# A nanobody against the C2 domain of a mouse phosphatidylinositol 3-kinase

The target was the PI3K-type C2 domain of mouse phosphatidylinositol 3-kinase C2 domain-containing subunit gamma.

Target sequence: LQSHLSFTVCSLHNVPETWAHSYKAFSFSCWLTYAGKKLCQVKSCRPLPVTKSFSLLVNWNEIINFPLEIKSLPRESMLVIKLFGIDSATHSTNLLAWTCLPLFPRQESVLGSRLFSVTLQSEPPIEMIAPGVWDGSQPSPLTLQIDFP

The site spanned several strands and their adjoining loops, mixing aromatic and aliphatic side chains with lysines, an arginine and small polar residues. The binder was a nanobody (VHH) of 124 residues.

Starting sequence: EVQLLESGGGEVQPGGSLRLSCAASGFTFSNSWMSWYRQAPGKQREWVSTIYTDGSTDYAESVKGRFTISRDNAKNTLYLQMSSLRAEDTAVYYCATDIWDDDDPFPTGNRRYWGQGTLVTVKP

The two are predicted to dock like this:
């Protein structure tokens, strides 16, 4: 069992085809929060383009290491993940989607969950709507696969 | 306060070389993407190169093979080594950073900061 929090952000699935025209590459950032406070510095990955095979996806396979002991993490710890696109025309970084994932749902843990799938929300909340709430308006869920060792 | 200060610009003959530097402060340099942009007279600012937190790099097609971006995290300094310079490389070169450190748990996007620029002139 690892003493510090580490996981792999594997891949992003069901990328809308319109994004492939608008953005040359995609990146994510993530951090841990408790009671509205960041527990550590944000981690980010290099941007990668969408890959077209059967469907549109981005394969990062990025190992994320936080300098936080797992046993010291509060039970209400949340993993926040933000997805960004690099605009093809301006090279600017645009927020596209996000999620806020509890690490210890119902006093269990997502740690050790291989190939964990998370649906991302494609619009930020306008009036501080709680993170991770699915509103049901999306036609196909944008999904991020994570490997929690 | 985020500060970016470019240096190393000047005049050079075609085929010559220059090294630009950008001294950075006021943020966690090693956890930020660093970029060079340039703006020729009468033209829009254009992207030149980016170096990411893992050290990987990306270049505009017009400069591939001639320019090399690098960073020294111990000195909080970004570099651009320019070689085989051409008249079309004449521009004001800007250092830019994307800061990922956002205290708001809801997305507000990254913030981008710019230096004042350093002029590179390639004489005909």
């Amino acid at each position: 069992l690892q003493s510090h929090l580490s996981f792999t952000v594997c891949s992003l699935h069901n990328v809308p085809e319109t994004w492939a025209h608008s953005y040359k590459a995609f990146s994510f950032s993530c951090w841990l929060t408790y009671a509205g406070k960041k527990l550590c510095q944000v981690k980010s990955c290099r941007p990668l383009p969408v890959t077209k095979s059967f469907s549109l996806l981005v394969n990062w396979n990025e190992i994320i290491n936080f300098p936080l002991e797992i046993k010291s993490l509060p039970r209400e710890s949340m993993l926040v993940i933000k997805l960004f696109g690099i605009d093809s025309a301006t090279h600017s970084t645009n927020l596209l989607a996000w999620t806020c994932l509890p690490l210890f749902p119902r006093q269990e843990s997502v740690l050790g969950s291989r190939l964990f799938s998370v649906t991302l929300q494609s619009e930020p909340p306008i009036e501080m709507i709680a993170p991770g709430v699915w509103d049901g308006s999306q036609p196909s869920p944008l999904t991020l696969q994570i490997d929690f060792p | 306060e985020v500060q970016l200060l470019e240096s190393g610009g000047g005049e050079v003959q075609p085929g010559g070389s220059l090294r630009l530097s950008c001294a950075a402060s006021g943020f966690t340099f090693s956890n930020s993407w660093m970029s060079w942009y340039r703006q020729a007279p009468g033209k829009q600012r254009e992207w030149v190169s980016t170096i990411y937190t893992d050290g990987s790099t990306d270049y505009a097609e017009s400069v591939k093979g001639r320019f090399t971006i690098s960073r020294d995290n111990a000195k909080n300094t970004l570099y651009l080594q320019m070689s085989s310079l051409r008249a079309e490389d004449t521009a004001v070169y800007y250092c830019a950073t994307d800061i990922w450190d956002d205290d708001d748990p809801f997305p507000t996007g990254n913030r981008r900061y710019w230096g004042q620029g350093t002029l590179v002139t390639v004489k005909p």

Numbering is sequential along each chain. At the start, the binder's first two complementarity-determining loops, CDR1 and CDR2, met the target around Val42, Arg46, Pro47 and Ile86. The third, CDR3, reached target residues including Lys38, Lys82, Phe84, Thr93 and Trp98. All structures and binding outcomes were computed by a predictive model, and none was measured.

## CDR2 and the middle of CDR3

Step 1 put alanine in place of Thr53 and glutamine in place of Asp54 in CDR2, with phenylalanine in place of Pro107 in CDR3. The result was expected to be a stronger binder and became the running best. Where aspartate had rested against target Arg46, glutamine also reached Cys45. The proline had lain against target Lys82, Leu95 and Trp98, whereas phenylalanine only grazed Lys82. This step alone could not apportion the gain.

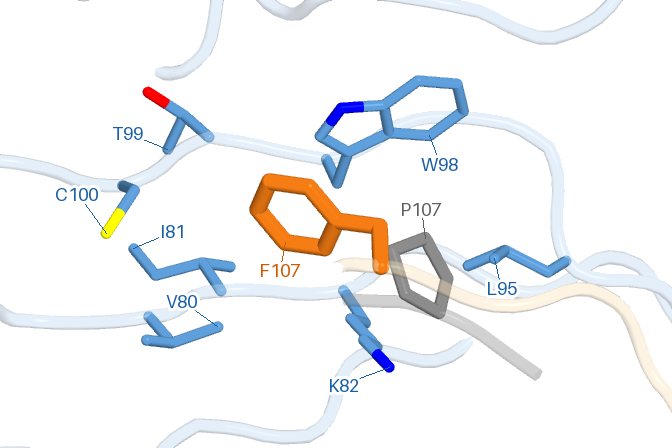
Phenylalanine (new, orange) in place of binder Pro107 (old, gray), with target residues including Lys82, Leu95 and Trp98 in blue. Only one of the repeated predictions is pictured each time, with dashes for its possible hydrogen bonds; the text goes by what most predictions agree on, which may be fewer bonds.

Step 2 made three CDR3 edits: tyrosine in place of Asp101, glycine in place of Phe107 and serine in place of Arg112. A weaker binder was expected, and the edits were dropped. Tyrosine gave up a salt bridge to target Lys38, and serine lost the arginine's contact with target Ser92. New hydrogen bonds, including one from the glycine backbone to target Lys82, apparently did not compensate.

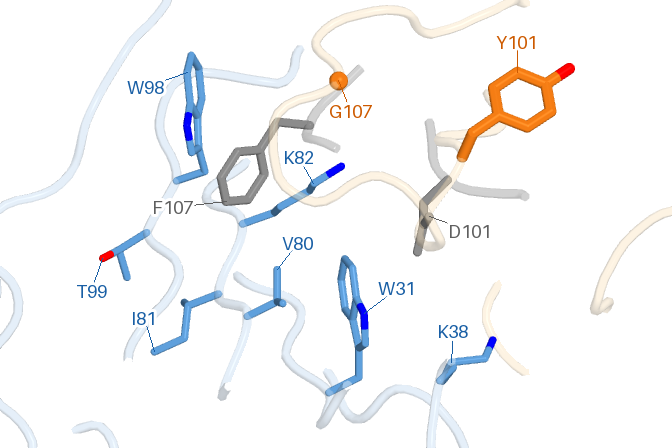
Glycine in place of Phe107 and tyrosine in place of Asp101, near target Trp31, Lys38 and Lys82.

Step 3 restored aspartate in place of Gln54, giving what was expected to be a weaker binder. The shorter side chain kept target Arg46 but lost Cys45. Although an acid beside an arginine looks attractive, the reach of glutamine seemed more useful here, and it stayed.

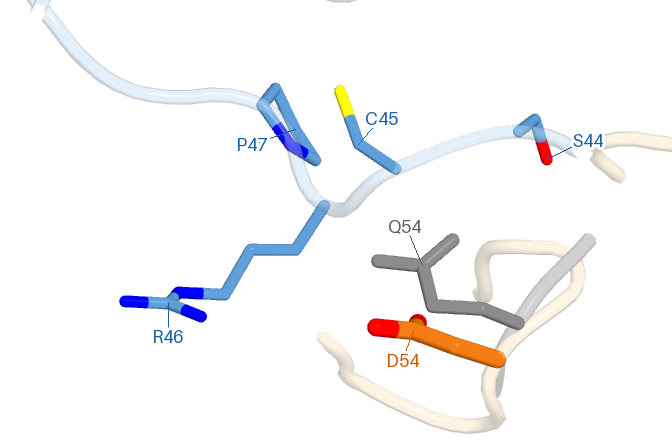
Aspartate in place of Gln54, beside target Cys45 and Arg46.

## CDR3 along the target's strands

Step 4 combined leucine in place of Trp100, proline in place of Phe107 and glutamine in place of Asn110. The design was expected to bind about as well as the running best and was not adopted. In a shifted pose, leucine kept the tryptophan's contact with target Phe84, and proline settled against target Leu95, Trp98 and Glu123. Glutamine lost the asparagine's hydrogen bonds to the target backbone at Thr93 and Leu95. Gains and losses may have cancelled.

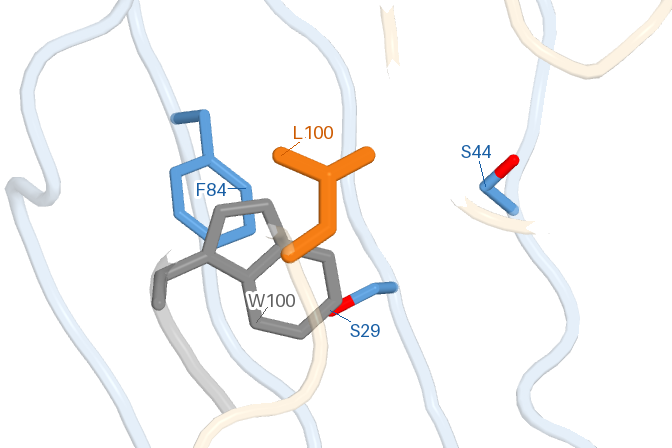
Leucine in place of Trp100, near target Ser29, Ser44 and Phe84, with the old binder laid onto the new pose.

With leucine in place of Ile99 and threonine in place of Asn110, step 5 was expected to yield a stronger binder, and both edits were carried forward. Neither residue at binder position 99 made a steady target contact. Threonine kept the hydrogen bond to the backbone of target Thr93, lost that to Leu95, and exchanged contact with Asn94 for Phe84. Its hydroxyl and methyl groups plausibly suited a spot where exposed backbone adjoined an aromatic ring.

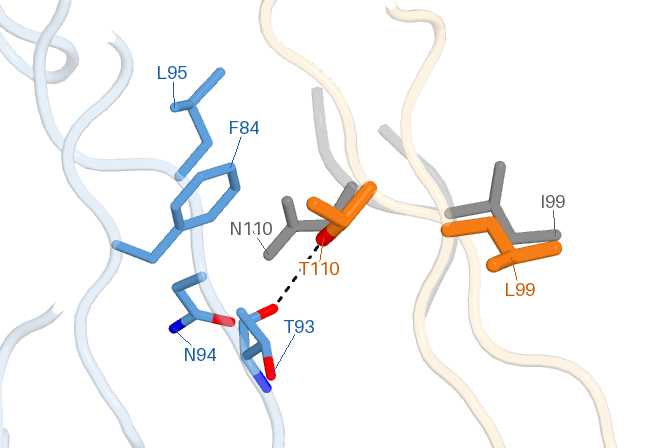
Threonine in place of Asn110 and leucine in place of Ile99, with target Phe84, Thr93, Asn94 and Leu95.

## The target's Gln41 to Pro47 loop and the surface near Val80

Step 6 put lysine in place of Asn31 in CDR1 and aspartate in place of Gln54. This was expected to be a far weaker binder and was discarded. The asparagine had hydrogen-bonded to target Gln41. Lysine lay against Gln41 and Val42 and bonded to the Val42 backbone, but brought its positive charge close to target Lys43. Repulsion was a plausible cause, since the aspartate retained the glutamine's contacts.

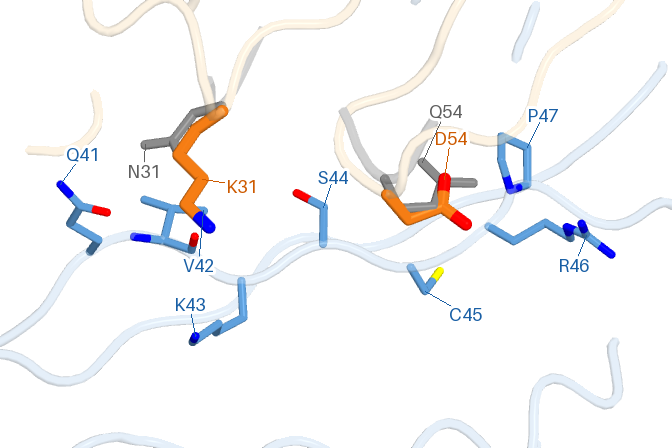
Aspartate in place of Gln54 and lysine in place of Asn31, along target Gln41 to Pro47.

Step 7 introduced methionine in place of Asn31 and, in CDR3, glutamate in place of Pro105 and threonine in place of Arg112. It too was expected to give a far weaker binder. The original residues had engaged the target at Gln41, at Val80 and Cys100, and at Ser92, respectively. The variant could not be placed reliably on the target, so no contact explained the decline, and the running best stood.

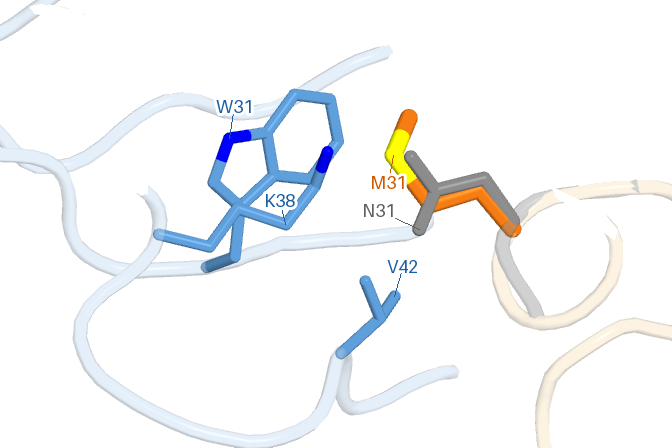
Methionine in place of Asn31, with target Trp31, Lys38 and Val42 and the old binder laid onto the new pose.

In step 8, aspartate in place of Gln54 was tried alone again, and expected binding was essentially unchanged. This time aspartate touched both target Cys45 and Arg46 and hydrogen-bonded to the Arg46 backbone. Glutamine was retained, though its advantage evidently depended on the rest of the design. The result also pointed to binder Lys31 as the main liability in step 6.

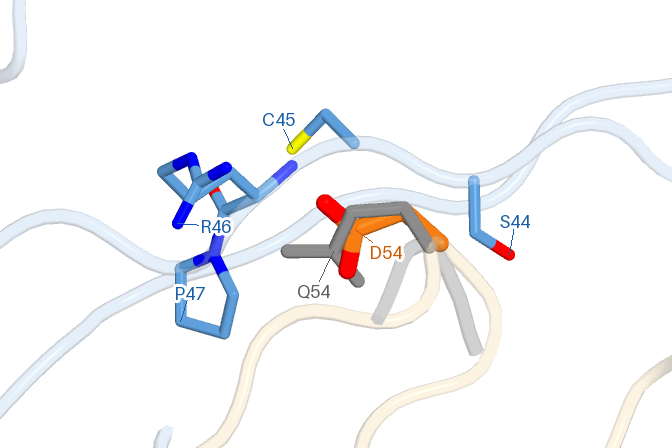
Aspartate in place of Gln54, with target Ser44, Cys45, Arg46 and Pro47.

Step 9 paired aspartate in place of Gln54 with isoleucine in place of Pro105, and the pair was expected to make a weaker binder. Isoleucine kept the proline's contacts with target Val80 and Cys100 and added a backbone hydrogen bond to target Trp98. However, aspartate lost target Cys45, and binder Ser30, Asp98 and Asp102 each lost hydrogen bonding. Since aspartate alone had been neutral, removing the rigid proline may have unsettled CDR3. Neither edit was kept.

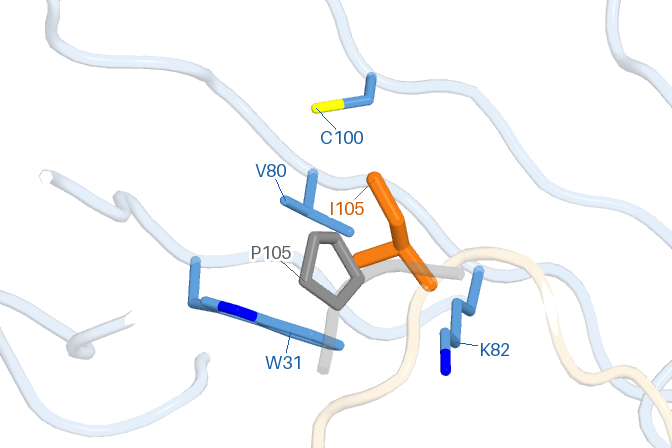
Isoleucine in place of Pro105, near target Trp31, Val80, Lys82 and Cys100.

Histidine in place of Asn31, in step 10, was expected to give a binder of similar strength. The ring lay against target Gln41 and Val42, trading the hydrogen bond to Gln41 for one to the Val42 backbone. Lysine had made the same contacts, so the tolerance of largely neutral histidine supported charge as the earlier problem. Asparagine remained.

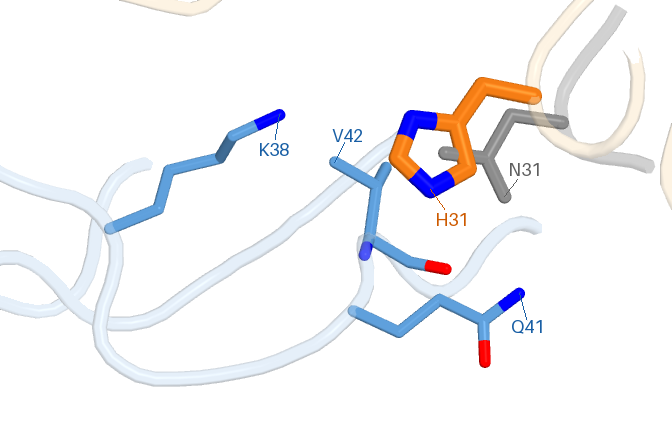
Histidine in place of Asn31, beside target Lys38, Gln41 and Val42.

## The flanks of CDR3

Step 11 put phenylalanine in place of Tyr52 in CDR2, with proline in place of Asp98 and phenylalanine in place of Trp100 in CDR3. The outcome was expected to be a far weaker binder, and it was set aside. The tyrosine had rested on target Pro47 and Ile86, the tryptophan on Phe84, and the aspartate had hydrogen-bonded to both backbone and side chain of Thr93. Proline has no side-chain group for such bonds, but without a dependable pose the edits could not be disentangled.

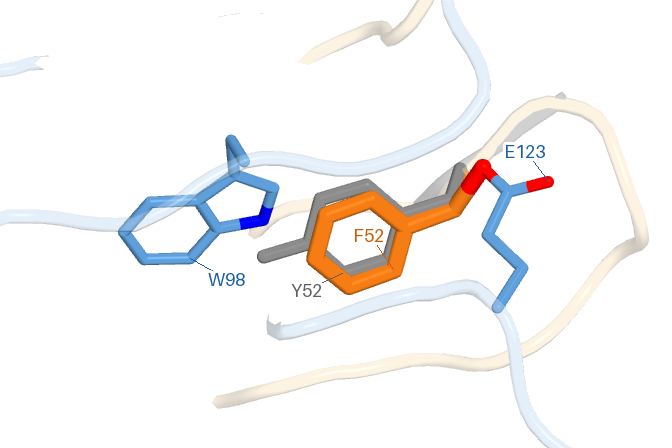
Phenylalanine in place of Tyr52, with target Trp98 and Glu123 and the old binder laid onto the new pose.

Step 12, lysine in place of Gly109 in CDR3, was expected to produce a slightly stronger binder, which became the running best. Glycine had only brushed target Leu95, and lysine found no steady partner. The contacts did not explain this small gain.

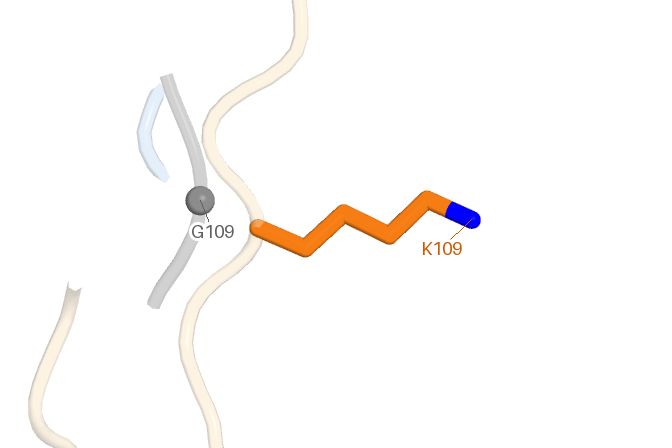
Lysine in place of Gly109, with no target residue close enough to be drawn.

Step 13 put serine in place of Asp98, and a far weaker binder was expected. The aspartate had nestled against target Ser92 and Thr93 while hydrogen-bonding to the Thr93 backbone. With serine, no reliable pose emerged. A short, neutral hydroxyl side chain probably could not replace the carboxylate as an anchor on this strand, and aspartate stayed.

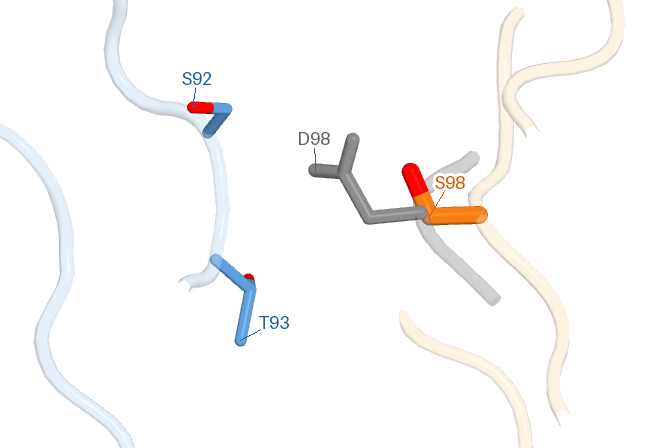
Serine in place of Asp98, beside target Ser92 and Thr93.

Returning asparagine in place of Thr110, in step 14, was expected to make a weaker binder. Both residues bonded to the backbone of target Thr93, so that bond did not explain the difference. Elsewhere, despite some new contacts, binder Asp98 lost target Ser92 and binder Asp102 lost target Trp31. Threonine was kept, and the reversal suggested that it had contributed to the gain in step 5.

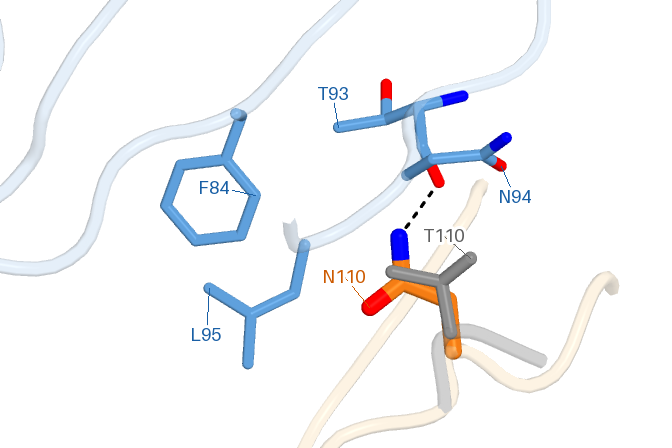
Asparagine in place of Thr110, near target Phe84, Thr93, Asn94 and Leu95.

## The CDR3 tip and the CDR2 face

Step 15 placed phenylalanine in place of Pro105 and leucine in place of Thr108. The variant was expected to be a weaker binder and was not retained. The old residues had only skimmed the target. Phenylalanine now met target Trp31, Thr33, Val80 and Cys100, while leucine covered target Leu95 through Trp98, Ser122 and Glu123. As in step 14, however, binder Asp98 and Asp102 lost contact with target Ser92 and Trp31. The added bulk may have displaced more valuable parts of the loop.

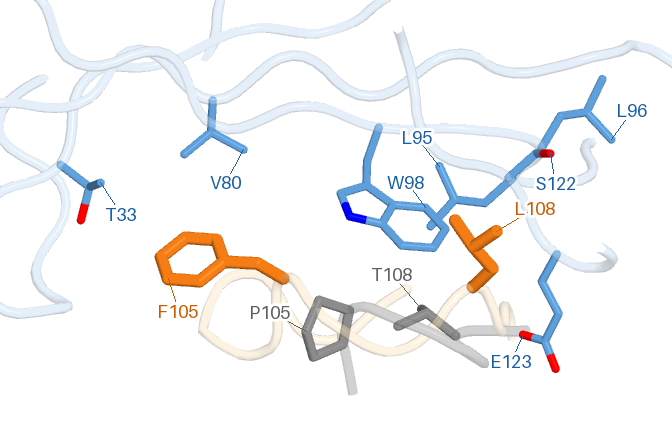
Leucine in place of Thr108 and phenylalanine in place of Pro105, with target Thr33, Val80, Leu95, Trp98 and Glu123.

Step 16 combined tryptophan in place of Ser56 in CDR2 with leucine in place of Asp98. This design was expected to be a far weaker binder and was dropped. Serine had lain at the fringe of target Arg46 and Pro47, and no trustworthy pose showed where tryptophan would go. Leucine could not reproduce the aspartate's hydrogen bond to target Thr93, which fitted step 13, although the tryptophan might also have contributed.

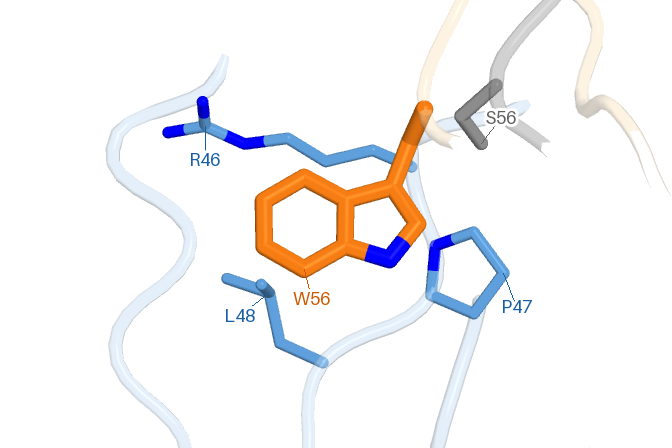
Tryptophan in place of Ser56, near target Arg46, Pro47 and Leu48.

Step 17 put isoleucine in place of Tyr52, glutamine in place of Ala53 and histidine in place of Phe107. A weaker binder was expected, leaving the running best unchanged. Isoleucine touched target Ser44 instead of Pro47 and Ile86, and glutamine hydrogen-bonded to the same serine, which alanine had only grazed. Histidine lost the phenylalanine's contact with target Glu123. Binder Gln54 also left target Cys45 and Arg46, and binder Asp58 lost its salt bridge to target Lys24, suggesting that CDR2 as a whole sat less well.

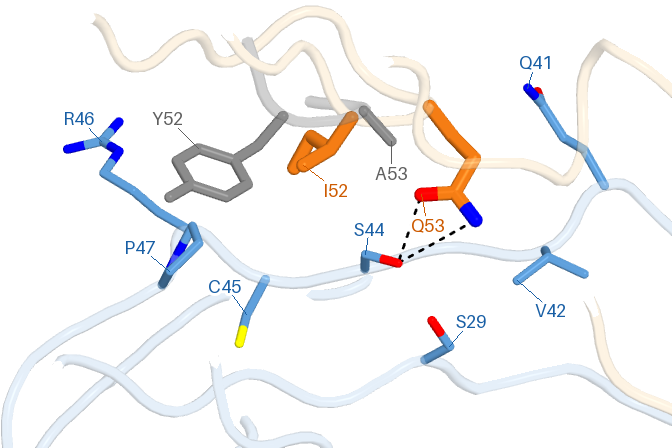
Isoleucine in place of Tyr52 and glutamine in place of Ala53, with target residues including Ser44, Cys45, Arg46 and Pro47.

## The whole interface

The best design overall came from step 12. It differed from the start by Ala53, Gln54, Leu99, Phe107, Lys109 and Thr110, and was expected to be a far stronger binder, with an interface predicted at moderate confidence.

Final sequence: EVQLLESGGGEVQPGGSLRLSCAASGFTFSNSWMSWYRQAPGKQREWVSTIYAQGSTDYAESVKGRFTISRDNAKNTLYLQMSSLRAEDTAVYYCATDLWDDDDPFFTKTRRYWGQGTLVTVKP

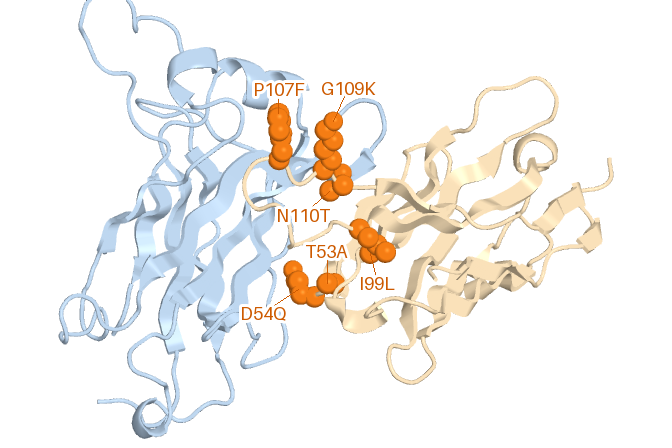
The final complex, with the target pale blue, the binder pale orange and the side chains that differ from the start as orange spheres.

The predictions favored a binder that held the target strand at Ser92 and Thr93 with short polar side chains: above all aspartate at binder position 98, together with threonine at 110. Against the target's Gln41 to Pro47 loop, they favored asparagine or histidine at binder position 31 and, less consistently, glutamine at 54. Lysine at 109 gave a slight predicted benefit without a steady contact.

Aromatic binder residues supplied much of the modelled packing: Trp33 and Tyr52 on target Ile86, framework Trp47 on His91, and Trp100 on Phe84. Binder Asp58 and Asp102 paired with target Lys24 and Lys38. None of these was edited alone, so their individual importance remained an inference.

The predictions argued most clearly against replacing binder Asp98. On the less direct evidence of combined edits, they also disfavored a positive charge at position 31, the loss of Pro105, and extra bulk at the CDR3 tip that gained new contacts at the expense of established ones.